Scientist: The target is a VOC domain-containing protein from the Terrabacteria group: MITAVHTLIYCDDPEAARIFFRDVLGFPHVDTGGGWLIFKTGPSEMGAHPNAWEHEGTAGRTDQKFDVSFMCDDLESTMRELSARGAEFAGAPTDEGWGVTVGLKVPGVGEITLYEPKYPPPALR

The starting design is a 91-residue minibinder: SSANLTPEEREEVKRLKERIKEIYDDLKARLLALEAEGKLTEDEALALRRKLREAVYAMYDAEDDIEALRRIIAELEAIYEEALRRVAAKQ

How does it sit?

Colleague: Two binder helices form the interface. Helix 1 reaches target Glu76, Arg80, Glu116 and Lys118. Helix 2 presents three arginines to the acidic patch of target Asp73, Asp74 and Glu76, then lays two tyrosines against the target loop around Tyr119 and Pro120. Every structure and outcome here comes from a prediction model, with nothing measured in an assay.

Scientist: Binder Arg49, on helix 2, forms a salt bridge with target Asp74 and packs against Glu76. Which way does affinity move with Arg49Gln?

Colleague: Sharply downward, by prediction, and the model finds no reliable pose. Glutamine is shorter and neutral, so it probably cannot replace a positive charge between two acidic residues.

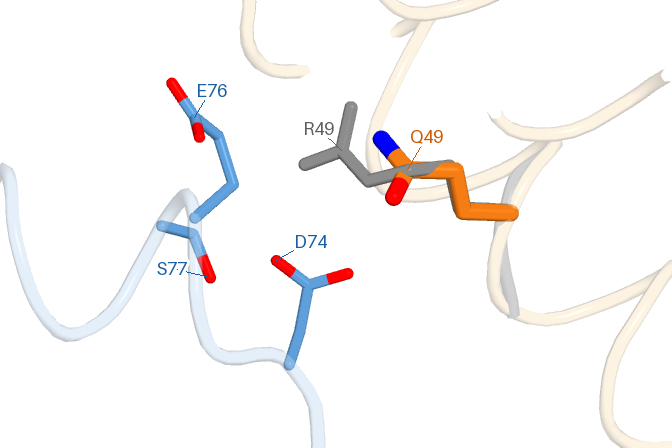
Arg49Gln near target Asp74, Glu76 and Ser77, with the old side chain gray, the new one orange and target residues blue. These views use one predicted model apiece and draw its polar contacts as dashes; the text counts only contacts that most of the models share.

Scientist: Binder Asp25, on helix 1, pairs with target Lys118 but lies near the like charge of Asp95. Does Asp25Tyr bind more tightly than the running best?

Colleague: No, predicted binding is weaker, and the placement is uncertain. Tyrosine removes the possible repulsion, but it gives up the salt bridge and may be too bulky here.

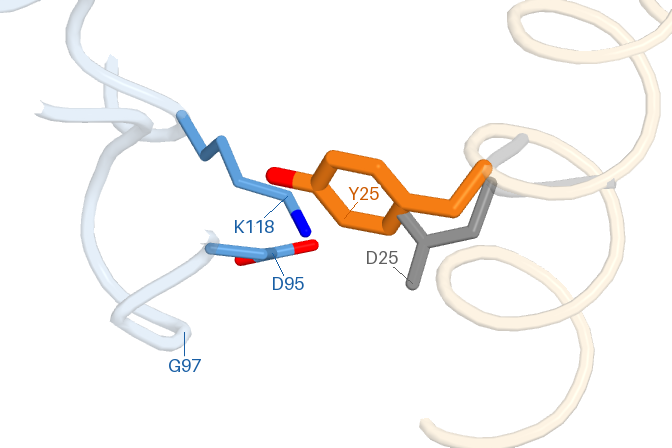
Asp25Tyr with target Asp95, Gly97 and Lys118.

Scientist: On helix 2, binder Glu42 bridges to and packs against target Arg80, while Leu46 rests on target Asp74 and Ser77. Is Glu42Asp+Leu46Val stronger or weaker?

Colleague: Stronger in the prediction, so it becomes the running best. Both shorter side chains only graze their partners, but binder Arg53 gains a salt bridge to target Asp74 and packing against Glu116. Less bulk may let the helix settle differently, though neither mutation can be credited alone.

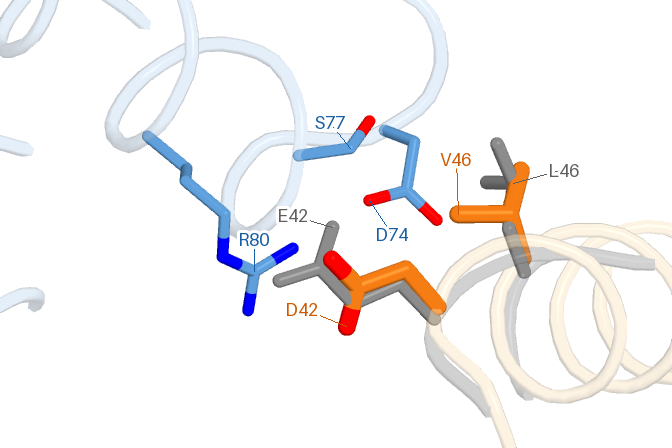
Glu42Asp+Leu46Val with target Asp74, Ser77 and Arg80.

Scientist: Back to binder Asp25, paired with target Lys118 near Asp95. Is it fair to say Asp25Glu outperforms the running best?

Colleague: No, it is predicted to underperform badly, with no dependable pose. The charge is unchanged, so length may be the problem. Both glutamate and tyrosine reach farther than aspartate.

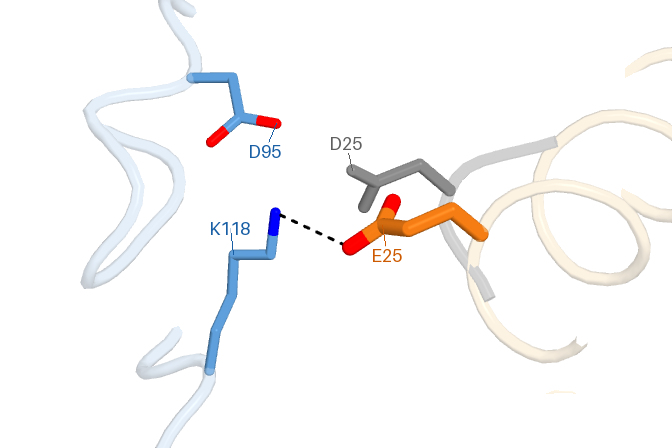
Asp25Glu with target Asp95 and Lys118.

Scientist: Binder Arg53, on helix 2, hydrogen-bonds to the backbone of target Asp73, bridges to Asp74, and packs on Asp73 and Glu116. Evaluate Arg53Tyr: better, worse or equivalent?

Colleague: A far worse predicted binder, which the model cannot place with confidence. A rigid, neutral ring seems ill suited to a spot surrounded by carboxylates.

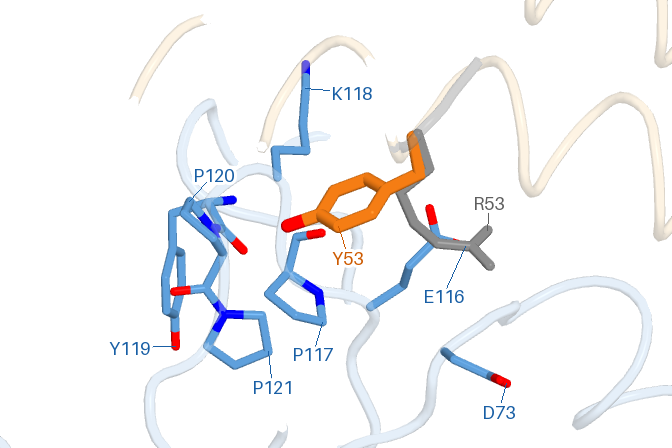
Arg53Tyr with target Asp73 and the stretch from Glu116 to Pro121.

Scientist: Binder Lys28, on helix 1, forms a salt bridge with target Glu116. After Lys28Arg, does the binder attach better?

Colleague: Yes, it is predicted to attach better, and the mutation is carried forward. Arg28 bridges to both target Glu76 and Glu116, probably because its broad guanidinium group can serve two carboxylates. Binder Arg53 also gains a bridge to target Glu116, and binder Asp42 now packs on target Arg80.

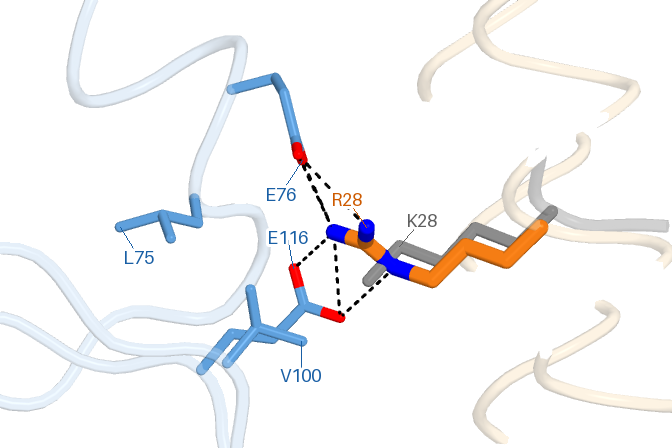
Lys28Arg with target Leu75, Glu76, Val100 and Glu116.

Scientist: So binder Arg53 now pairs with target Asp74 and Glu116, besides bonding to the Asp73 backbone. Where does affinity go with Arg53Lys?

Colleague: Downward, the model says. Lysine keeps the backbone bond and the Glu116 contacts, but bridges to Asp73 in place of Asp74. Charge alone seems insufficient, and arginine's reach and shape may matter.

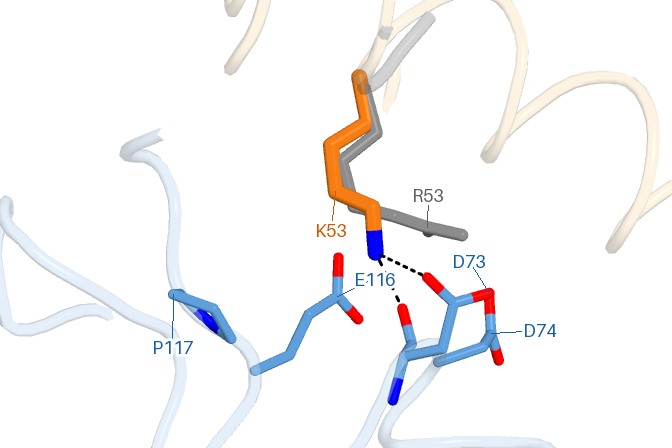
Arg53Lys with target Asp73, Asp74, Glu116 and Pro117.

Scientist: Binder Val56, on helix 2, just brushes target Lys118. Does Val56Phe bind more tightly?

Colleague: Yes, predicted binding is tighter, making this the running best. Phe56 packs against Lys118, and binder Tyr60 gains a hydrogen bond to that lysine's backbone. The ring probably covers the greasy stem of the lysine, which valine scarcely reaches.

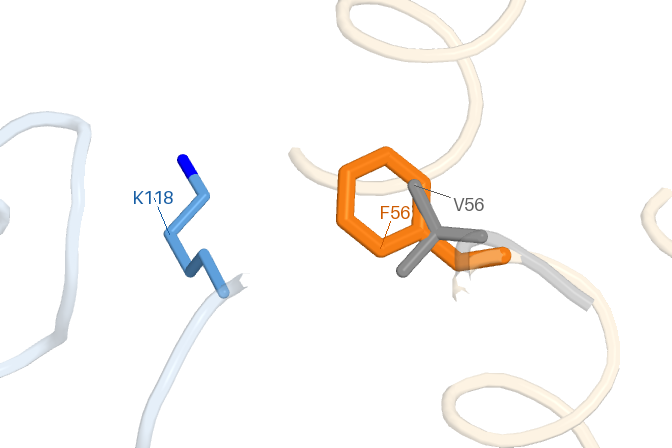
Val56Phe with target Lys118.

Scientist: Next to that binder Phe56, which leans on target Lys118, Tyr57 packs along target Pro117 through Pro121 and hydrogen-bonds to the backbones of Pro117 and Tyr119. Is Phe56Trp+Tyr57Asp stronger or weaker?

Colleague: Much weaker by prediction, with no trustworthy pose. Aspartate likely forfeits the tyrosine's broad contact with the loop, and tryptophan may crowd Lys118, but the two effects cannot be separated.

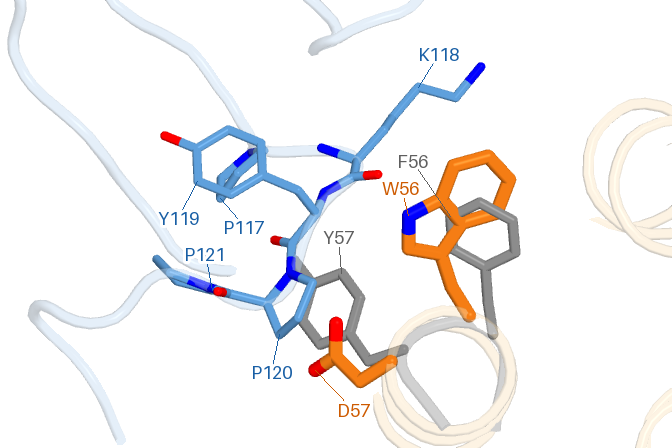
Phe56Trp+Tyr57Asp with the target stretch from Pro117 to Pro121.

Scientist: Binder Asp61, farther along helix 2, pairs with target Arg125. Does Asp61Glu outperform the running best?

Colleague: No, predicted performance is on par, so Asp61 stays. Glutamate makes the same salt bridge, suggesting that this edge of the interface accommodates extra length.

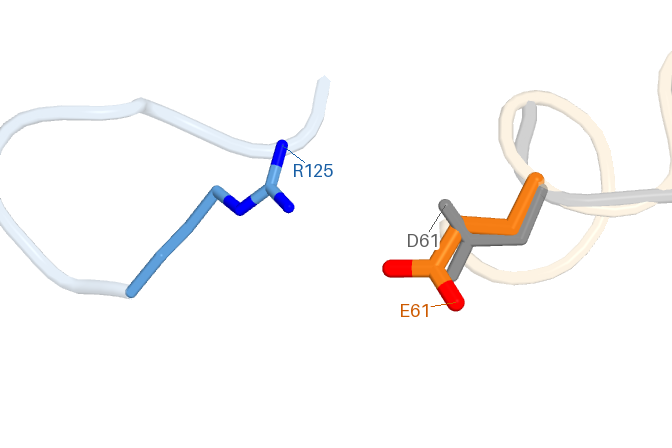
Asp61Glu with target Arg125.

Scientist: Binder Arg49 still bridges to target Asp74. How do you rate Arg49Met?

Colleague: A much worse binder in the model, and its position is unresolved. Methionine is long and flexible but uncharged, which again points to the salt bridge.

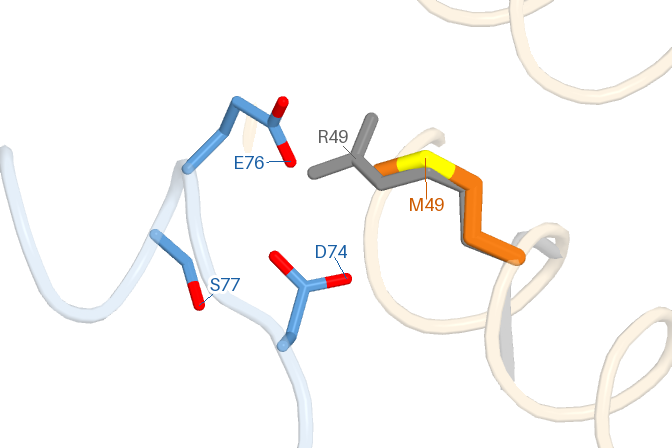
Arg49Met with target Asp74, Glu76 and Ser77.

Scientist: Binder Tyr24, on helix 1, packs on target Lys118, and Arg50, on helix 2, pairs with target Asp73. Does Tyr24Phe+Arg50Val attach better?

Colleague: No, it is expected to attach less well. Phe24 keeps the packing, while Val50 hardly reaches Asp73. Binder Arg53 now packs on target Asp73 and loses its bridge to Asp74. The lost charge pairs are a plausible cause, though neither mutation is tested alone.

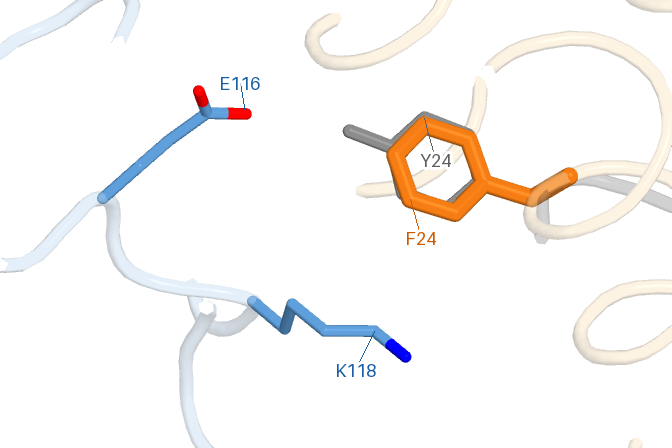
Tyr24Phe with target Glu116 and Lys118.

Scientist: Return to binder Asp61 and its salt bridge with target Arg125. Which way does Asp61Gln move affinity?

Colleague: Predicted affinity stays put, and the running best stands. Gln61 makes no lasting contact with the target, so that bridge appears to contribute little.

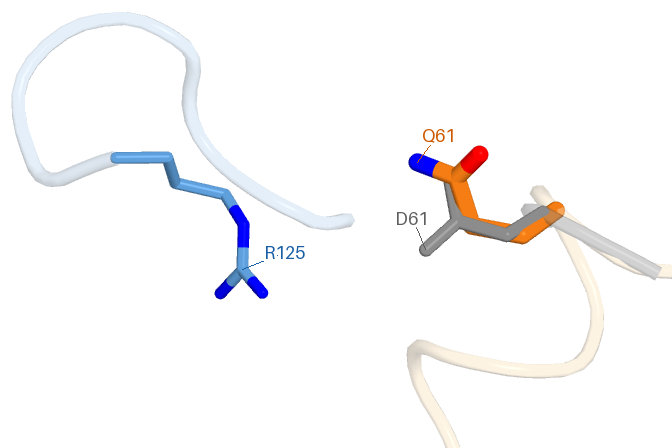
Asp61Gln with target Arg125.

Scientist: Binder Tyr60, on helix 2, bonds to the backbone of target Lys118 and packs on Tyr119 and Pro120. Does Tyr60Ile bind more tightly?

Colleague: No, predicted binding is far weaker. Ile60 touches target Pro120 and Arg125, without the hydrogen bond or the Tyr119 packing. Binder Tyr24, Arg28 and Val46 lose contacts with target Lys118, Glu76 and Asp74, respectively, and binder Arg49 nears the like charge of target Arg80. The tyrosine may help hold the whole interface in register.

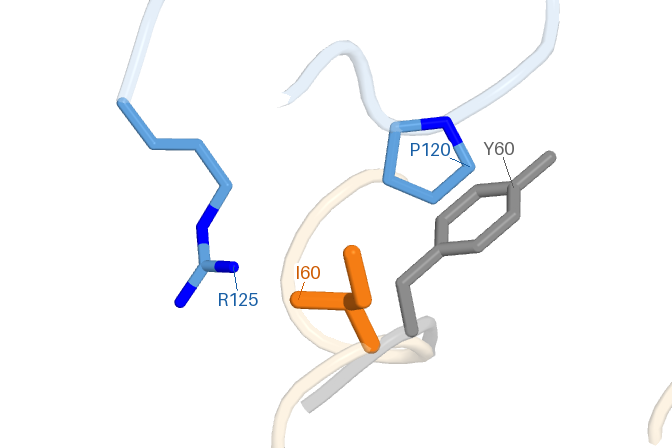
Tyr60Ile with target Pro120 and Arg125.

Scientist: Binder Leu32, on helix 1, lies against target Glu76. Is Leu32Asn stronger or weaker?

Colleague: Weaker, as modelled. Asn32 keeps the packing and adds a hydrogen bond to Glu76, which binder Arg49 now touches too. However, binder Val46 and Arg53 lose their contacts with target Asp74. The new bond apparently does not repay that rearrangement.

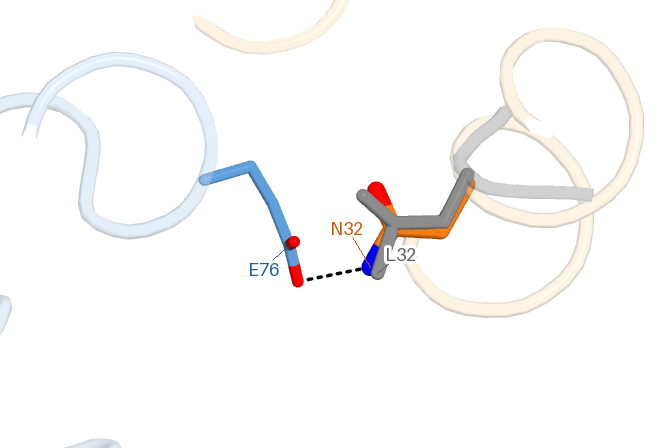
Leu32Asn with target Glu76.

Scientist: Take binder Arg49 again, paired with target Asp74. Would Arg49Tyr outperform the running best?

Colleague: No, it falls far short in the prediction and has no convincing pose. Glutamine, methionine and tyrosine differ widely but are all neutral, so the missing charge is the simplest explanation.

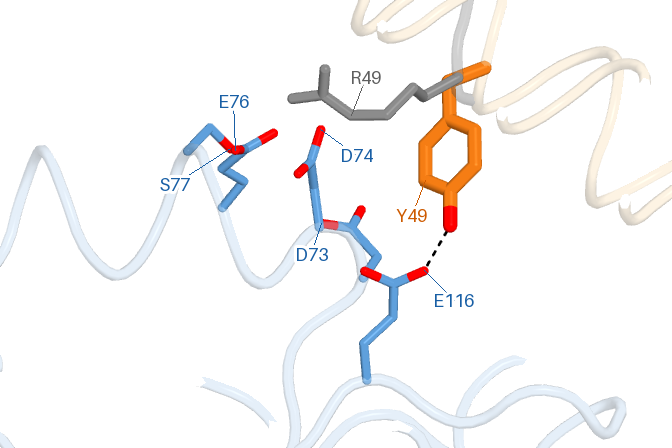
Arg49Tyr with target Asp73, Asp74, Glu76, Ser77 and Glu116.

Scientist: Binder Arg28 spans target Glu76 and Glu116, and binder Phe56 covers target Lys118. Is Arg28Glu+Phe56Ile better, worse or equivalent?

Colleague: Predicted to be far worse, with the placement in doubt. Glu28 would face two like charges, and isoleucine probably covers less of the lysine. Either or both could be responsible.

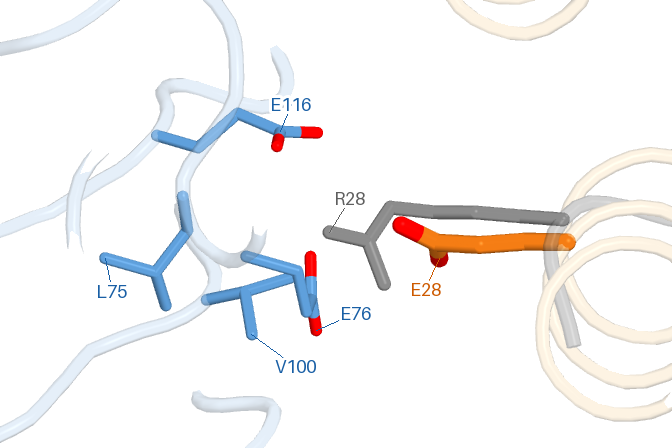
Arg28Glu with target Leu75, Glu76, Val100 and Glu116.

Scientist: Binder Arg53 links target Asp74, Glu116 and the Asp73 backbone. Does the binder attach better after Arg53Met?

Colleague: No, much less well by prediction. It adopts a different pose, with Met53 against target Val24 and Gly86. Methionine can make neither the salt bridges nor that hydrogen bond, so the original site probably loses an anchor.

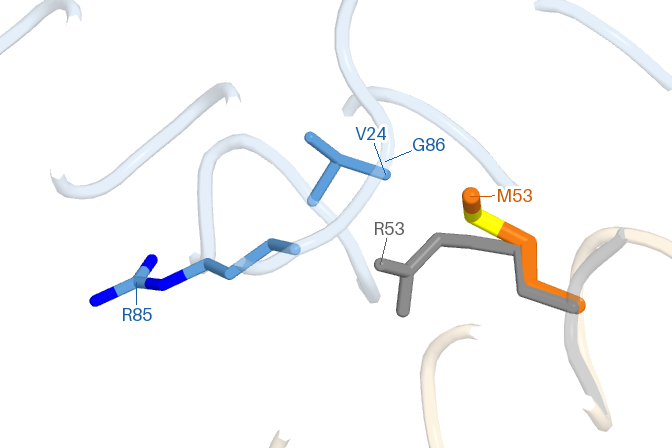
Arg53Met with target Val24, Arg85 and Gly86.

Scientist: Which design is best overall?

Colleague: The one carrying Lys28Arg+Glu42Asp+Leu46Val+Val56Phe. It is predicted to bind far better than the start, with a confidently modelled interface. Its sequence is: SSANLTPEEREEVKRLKERIKEIYDDLRARLLALEAEGKLTDDEAVALRRKLREAFYAMYDAEDDIEALRRIIAELEAIYEEALRRVAAKQ

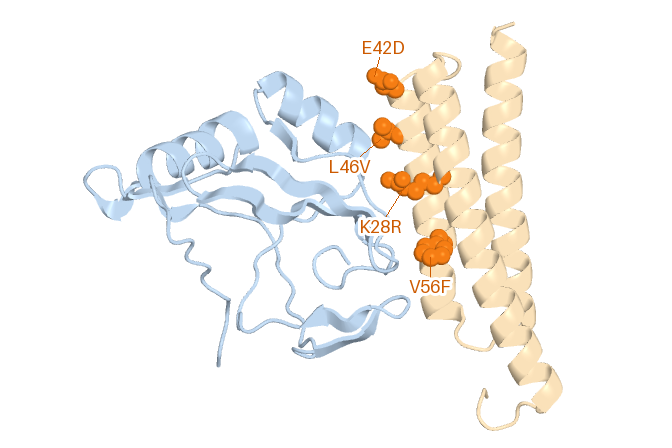
The final complex, with the target pale blue, the binder pale orange and the side chains that differ from the start as orange spheres.

Scientist: What does this target want from a binder?

Colleague: The predictions favor arginines facing its acidic residues: binder Arg49 at target Asp74, Arg53 at Asp74 and Glu116, and Arg28 at Glu76 and Glu116. Binder Arg50, at target Asp73, may help as well. They also favor aromatic rings along the target stretch from Pro117 to Pro121, with binder Phe56 on Lys118 and Tyr57 and Tyr60 combining packing with backbone hydrogen bonds, although Tyr57 is only changed in a pair.

Around that core, the model prefers a short acid at binder position 25, leucine over asparagine at 32, and the smaller Asp42 and Val46 together. Position 61 tolerates glutamate or glutamine. The changes to avoid, on these predictions, are neutral side chains at 49 or 53, even lysine at 53, extra length at 25, and trading the tyrosine at 60 for isoleucine.